The target is ThiS, a small sulfur carrier protein of thiamine biosynthesis, here from Pseudomonadota. The site spans the end of a helix, the loop that follows it and the neighbouring strands.

Target sequence: MITLTLNGEELQLEDNTNIVQLLQKLNLENKRLAVEINQQIVSRSDFNHHILQNQDKVEIVQAIGGGCNNQKY

Starting nanobody: QVQLQESGGGLVQTGGSLRLSCKASGRTFSIFAMAWSRQAPGKQREFVASISWSGDNTYYSGSVKGRFTVSRDNAKETVYLQMNDLKPEDSAVYYCAALALSGSGGLQRLTFYWGRGTQVTVSS

Predicted complex (target, then binder):
Amino acid sequence: MITLTLNGEELQLEDNTNIVQLLQKLNLENKRLAVEINQQIVSRSDFNHHILQNQDKVEIVQAIGGGCNNQKY
Amino acid sequence: QVQLQESGGGLVQTGGSLRLSCKASGRTFSIFAMAWSRQAPGKQREFVASISWSGDNTYYSGSVKGRFTVSRDNAKETVYLQMNDLKPEDSAVYYCAALALSGSGGLQRLTFYWGRGTQVTVSS
């Protein structure tokens, strides 16, 4: 079991959980989302092989208007 | 805001069954999923099961898969957790959660609304 912080809430999950599996458990799989782990954005192409680690700090946000690069332009 | 009220906890023997309920009220239109978690003394809160607000998609932790079933009653805005083949290791306070995307400006953040919890105790 690992314990992570998800948007400020502690949650225990099974070992070897990747980001895709986390999003599935949260019913977020089909939403356009940015995932930040330990203050670093994870590319969507890395979700299925990024294994969550104990004490990871995860933030999940949905950007409106395609603002995935933060307030550019 | 969203308010959640769990019920149905109690004392049950090993191998027994119990059904928990969670009623959501308030501003429920932002909810996209409901979940169950549990916390045993001295342990961290553990994901148990989730169900989409529509009821179409369910997910389970490995420790409960095949024994627990999450379901939803659309008419009552109520989520259930049917727990079968209960074991002492299942003893915990069970919390219902509502999952919403909320926030202001151009960003919506995942937000959890938690119930007060209901105690489940499985005796040997």

Numbering is sequential along each chain and follows no antibody scheme. All structures and binding effects are computed rather than measured, and may be mistaken.

At the start, binder G106, Q108 and L110 in CDR3 pair backbone to backbone with target I64, Q62 and I60. CDR1 and CDR2 meet the target's helix and loop between Q24 and K31, while the framework reaches target E9 and Q12. Each variant is made from the incumbent, the best design so far, and compared with it.

The S50A/F112L variant is predicted to bind worse than the starting design. Alanine cannot make the serine's hydrogen bonds to target K25 and N27, and leucine replaces a ring resting on target L6, E9 and L26. No reliable pose emerges, and either loss could be responsible.

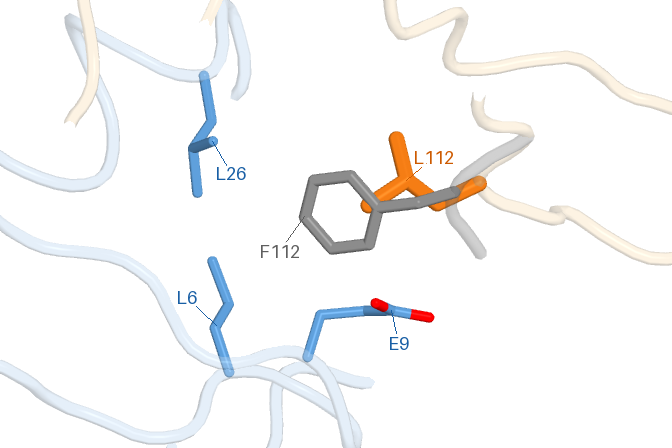
F112L laid onto the earlier pose, with the old side chain gray, the new one orange and target L6, E9 and L26 blue. These views use one predicted model apiece and draw its polar contacts as dashes; the discussion ignores those that don't recur across predictions.

Y59L/L110Y is a probable impairment. Binder Y59 lies against target Q24, K25 and N27, and binder L110 against target L6, N7 and I60. Tyrosine may be too large or polar for the latter spot, but the variant's placement is uncertain.

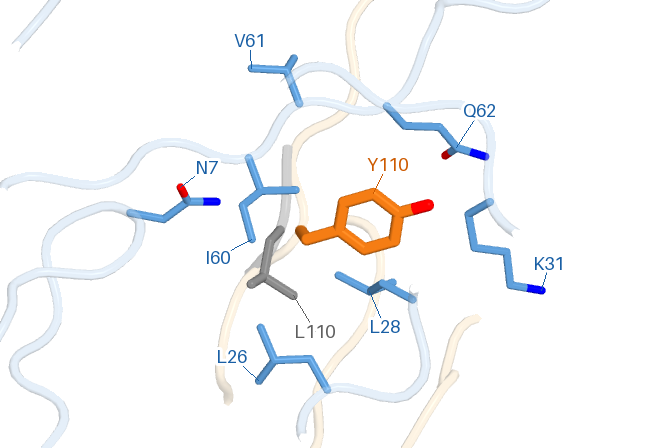
L110Y among target N7, L26, L28 and I60.

Relative to the incumbent, Y59R/G106R seems to disfavor complex formation. It trades the ring on the target's helix for a flexible cation and adds another where glycine pairs with target I64. Without a dependable pose, neither mutation can be singled out.

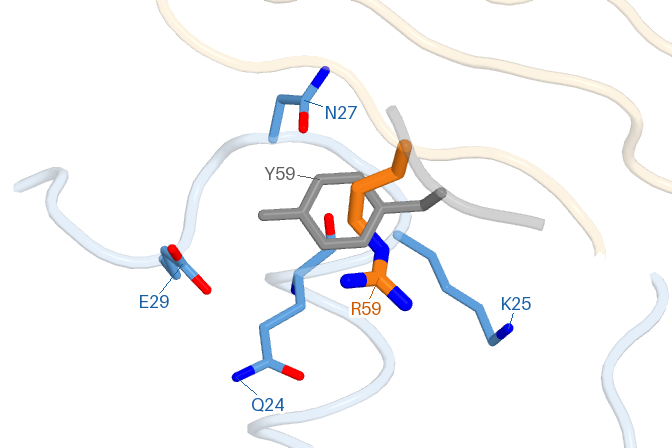
Y59R beside target Q24, K25, N27 and E29.

Predicted binding is worse for Q108G. The glutamine lies against target I64 while its backbone bonds to target Q62. The new contacts are unresolved, but glycine removes the packing side chain and may loosen the paired strand.

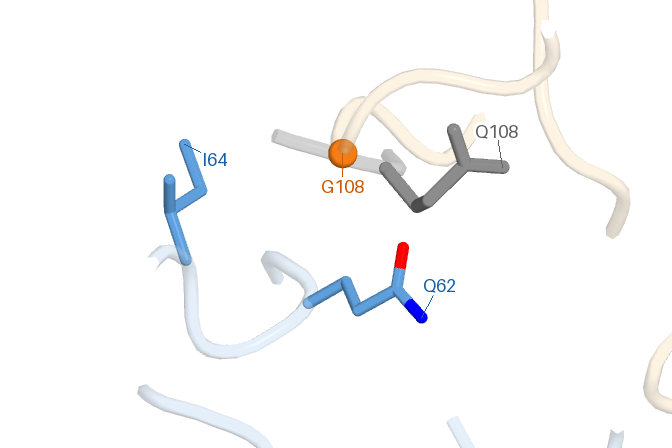
Q108G with target Q62 and I64.

L110H likely impairs the interaction. The variant cannot be placed with confidence, though a polar ring is plausibly a poor substitute for leucine against the hydrophobic target residues L6 and I60.

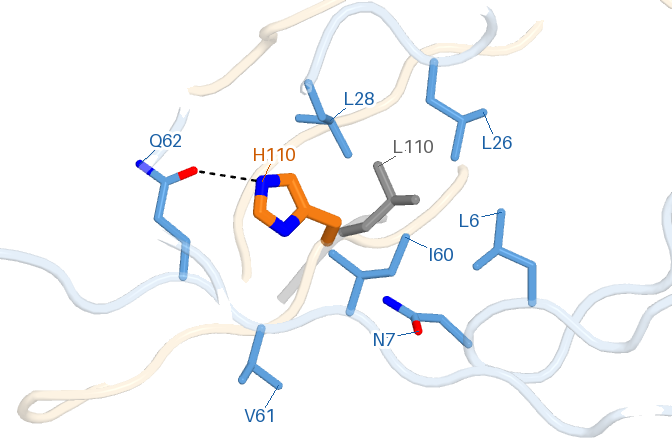
L110H near target L6, N7 and I60.

S50D/R109K appears to make the complex less favorable. Aspartate cannot ordinarily donate the serine's hydrogen bond to the backbone of target K25. Lysine keeps the charge that pairs with target E59, but has less reach. With no settled pose, both explanations remain tentative.

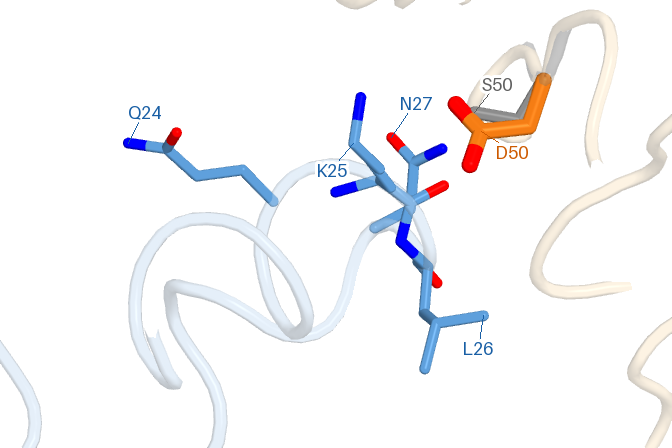
S50D laid onto the earlier pose, beside target Q24, K25, L26 and N27.

L99I/F112K is computed to bind less well than the incumbent. Both original side chains touch target L26, and the phenylalanine also covers target L6 and E9. No trustworthy arrangement results, but any attraction of lysine to that glutamate seems insufficient to offset the altered packing.

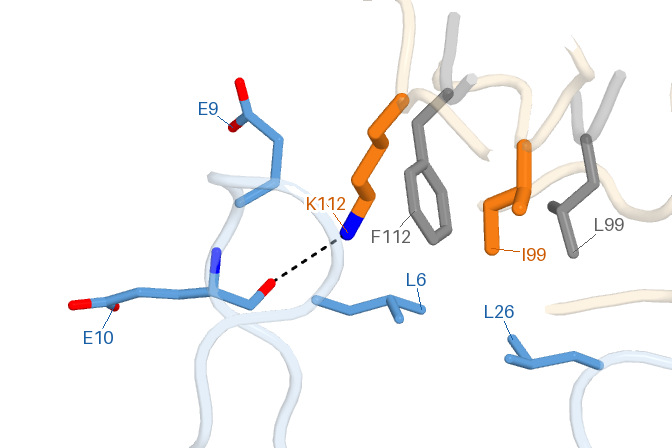
L99I/F112K with target L6, E9, E10 and L26.

Y59F/L110W is a probable setback. It removes a hydroxyl beside the target's helix and introduces a bulky indole where leucine meets target L6 and I60. Crowding is a reasonable guess, although the new geometry is undetermined.

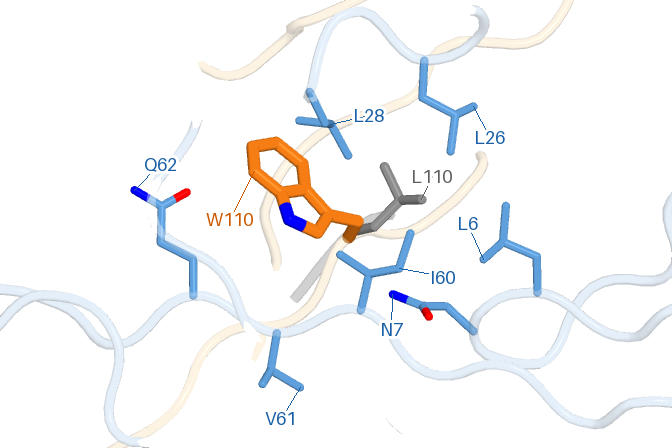
L110W among target L6, N7, L28 and I60.

Compared with the incumbent, L107Y/L110T seems to hinder association. The two leucines contact target A63 and I60, respectively. Threonine is shorter and more polar, so it may cover its patch poorly, but there is no firm pose and the tyrosine could also contribute.

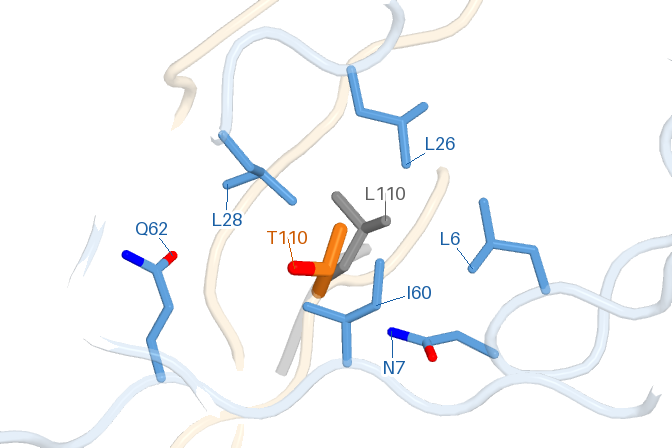
L110T near target L6, N7 and I60.

The L110F/F112T variant has worse modelled binding. Both original residues touch target L6, and enlarging one while shrinking the other may spoil their joint fit. The new contacts cannot be read reliably.

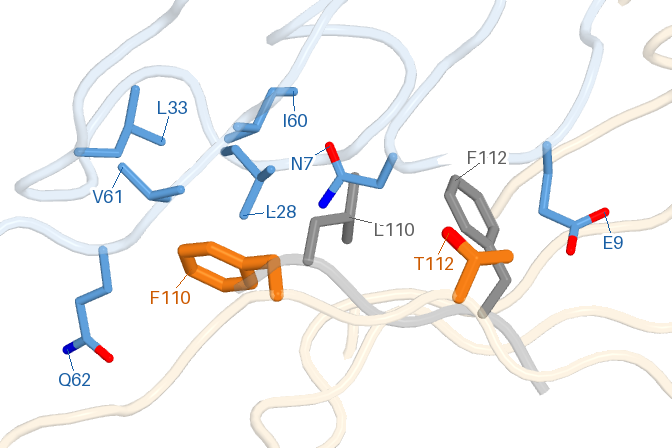
L110F/F112T with target N7, E9, L28 and I60.

L99N/F112R probably harms the interaction. Two nonpolar neighbours of target L26 become an amide and a cation, which would be costly to shield from water. That is an inference from chemistry, since no convincing pose is found.

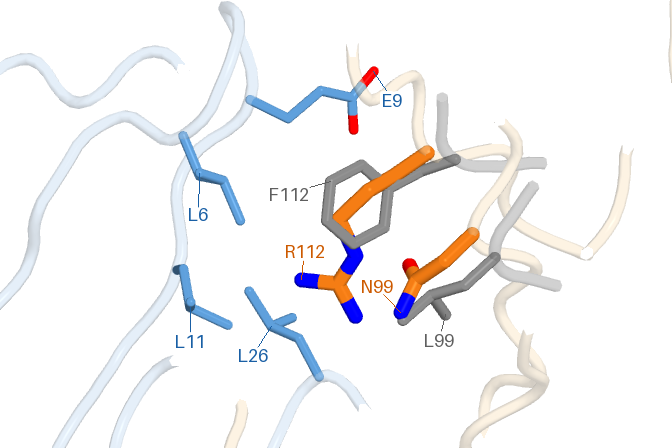
L99N/F112R beside target L6, E9, L11 and L26.

L99D/G106D appears to work against complex formation. One carboxylate replaces the leucine on target L26, and another replaces the glycine paired with target I64. Charge against a hydrophobic residue may be the problem, but the variant's position is too uncertain to tell.

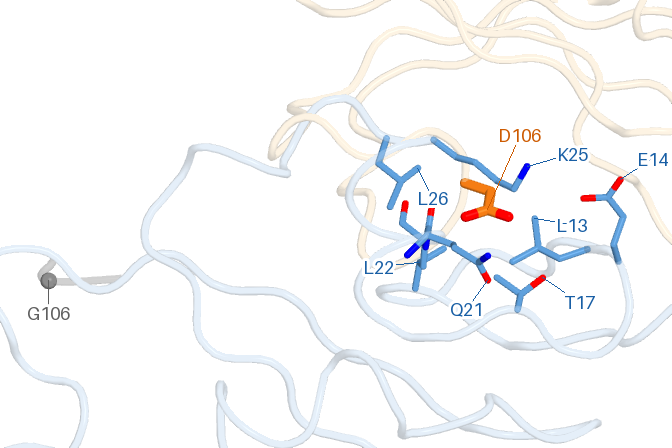
G106D laid onto the earlier pose, with target L13, E14, Q21, L22 and K25.

L101F is predicted to bind better than the incumbent. Leucine touches target K31, whereas phenylalanine settles against target L28, I60, V61 and Q62. The larger ring seems to bridge the loop and the strand that CDR3 already holds. This variant becomes the incumbent.

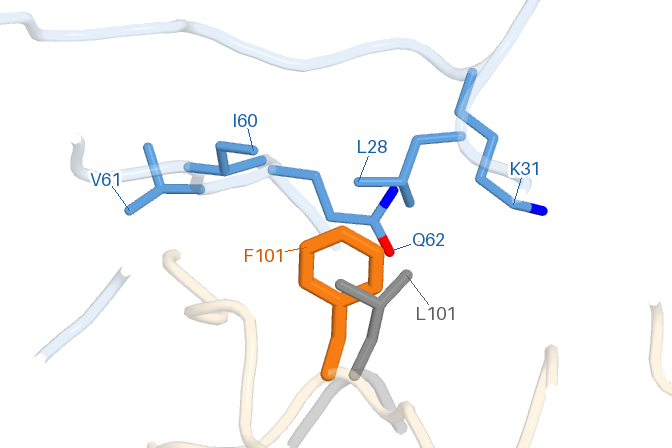
L101F among target L28, K31, I60, V61 and Q62.

L110G is a probable impairment. The backbone hydrogen bonds to target N7 and I60 survive, but packing against target L6, N7 and I60 disappears, suggesting that the side chain matters in its own right. Among other shifts, binder F101 gains target L33 and binder R45 loses its backbone bond to target Q12.

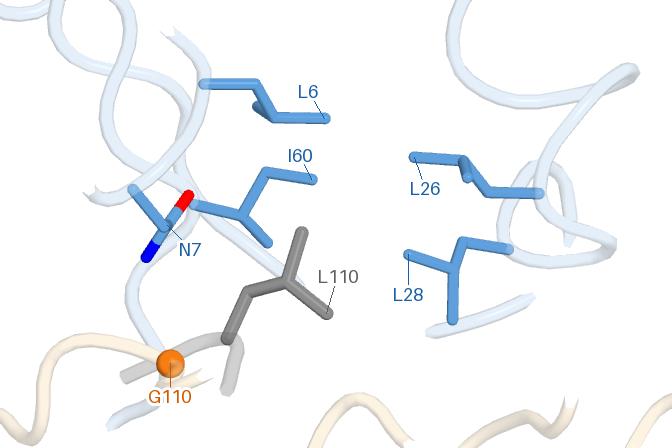
L110G with target L6, N7, L26, L28 and I60.

Relative to the incumbent, Q108S/L110F seems to disfavor complex formation strongly. Serine preserves the glutamine's contacts. Phenylalanine adds target L26 to the leucine's partners but loses the backbone bond to target I60, and binder F101 also leaves that residue. Binder Y59 loses target N27 and E29. The added ring may pry the paired strands apart, though its effect is not isolated.

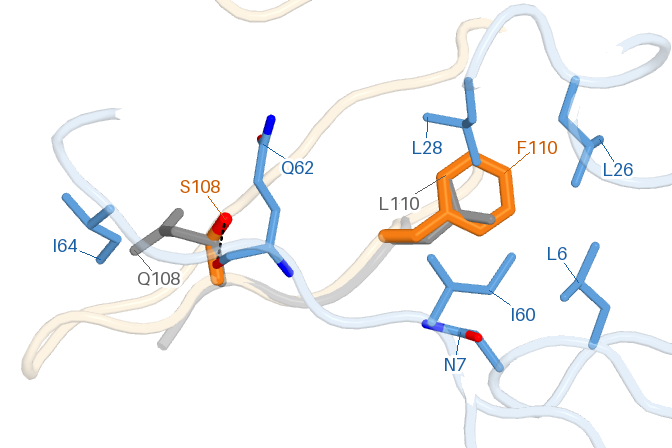
Q108S/L110F beside target L6, L26, I60, Q62 and I64.

F32Q/G106R improves predicted binding and is carried forward. Glutamine keeps contact with target L28 but gives up target N27 and K31, while arginine retains the backbone bond to target I64. Binder S50 and S52 gain contacts with target N27, binder Y59 leaves target Q24, and the framework bond to target Q12 passes from R45 to Q44. CDR2 may sit better as a result, but neither mutation can take sole credit. Arginine at 106, earlier part of a losing pair, is evidently acceptable here.

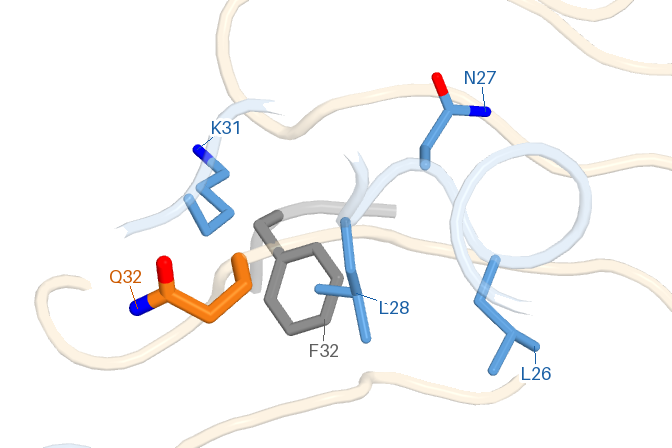
F32Q beside target L26, N27, L28 and K31.

I51L/N57R is probably a wash, so the incumbent stays. Either residue at binder position 51 only grazes target N27. The incumbent's N57 hydrogen-bonds to that same residue, whereas arginine merely brushes target N27, E29 and N30, suggesting that the bond is dispensable.

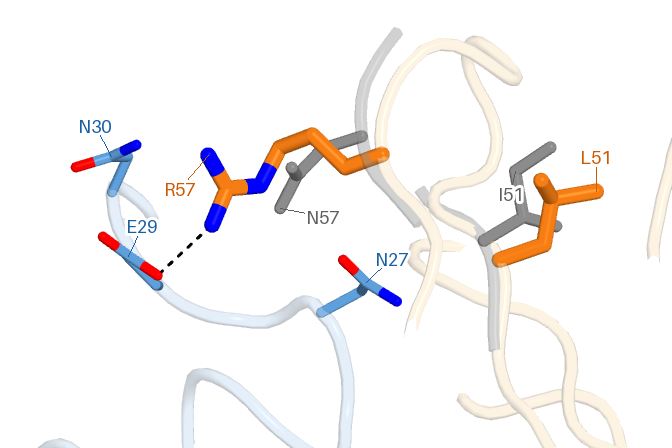
I51L/N57R near target N27, E29 and N30.

S54D/N57G seems to favor complex formation, and both mutations are kept. Serine has no lasting target contact, whereas aspartate forms a salt bridge with target K31. Glycine gives up the hydrogen bond to target N27. The new charge pair plausibly outweighs that loss, although glycine may also help the loop turn.

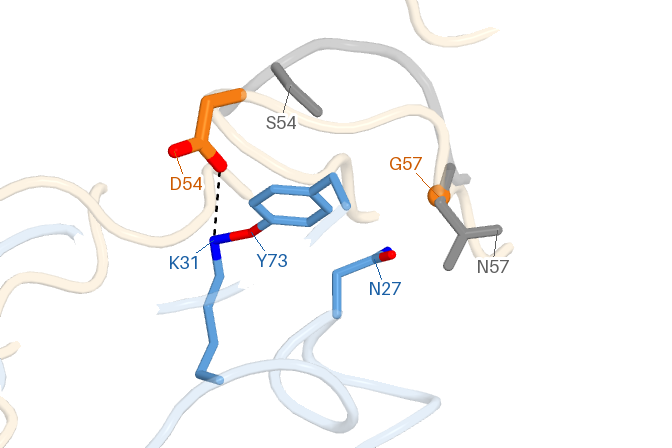
S54D/N57G with target N27, K31 and Y73.

M34V/R109Y is predicted to bind better and becomes the incumbent. Binder position 34 makes no stable target contact before or after. The arginine, initially paired with target E59, by now only skims target N7, I60 and V61, while tyrosine rests against that valine. Firmer packing may explain the gain, but an internal effect of M34V cannot be excluded.

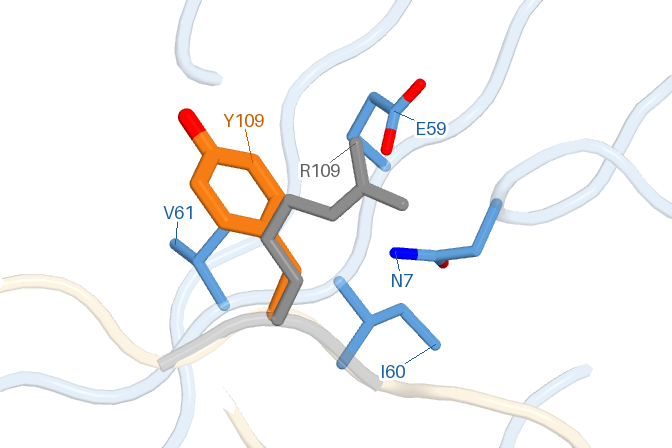
R109Y beside target N7, E59, I60 and V61.

The best design overall carries F32Q/M34V/S54D/N57G/L101F/G106R/R109Y. It is predicted to bind far better than the start, and its interface is modelled with confidence.

Final nanobody: QVQLQESGGGLVQTGGSLRLSCKASGRTFSIQAVAWSRQAPGKQREFVASISWDGDGTYYSGSVKGRFTVSRDNAKETVYLQMNDLKPEDSAVYYCAALAFSGSGRLQYLTFYWGRGTQVTVSS

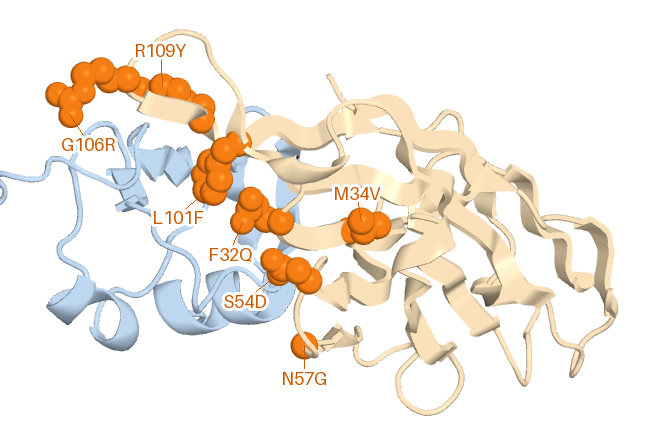
The final complex, with the target pale blue, the binder pale orange and the side chains that differ from the start as orange spheres.

The predictions favor a CDR3 whose backbone pairs with target I60, Q62 and I64, supported by well-fitted side chains. Binder position 110 prefers leucine to everything tried: histidine and glycine each lose on their own, and threonine and the larger aromatics lose in combination. Phenylalanine at binder 101, against target I60 to Q62, is the only gain traced to a single mutation. Glutamine suits binder 108, and tyrosine at 109, over target V61, is favored together with M34V.

Along the target's helix and loop, the favored binder has a small hydrogen-bond donor at 50 for target K25 and N27, an acid at 54 for target K31, glutamine at 32 and tyrosine at 59. It keeps hydrophobic L99 on target L26 and F112 on target L6 and E9. These preferences all come from paired mutations and are less certain, while the framework contacts of binder Q44, F47 and W114 are untested. The predictions argue against glycine at binder 108 or 110, extra bulk at 110, and polar or charged replacements at 99, 110 and 112.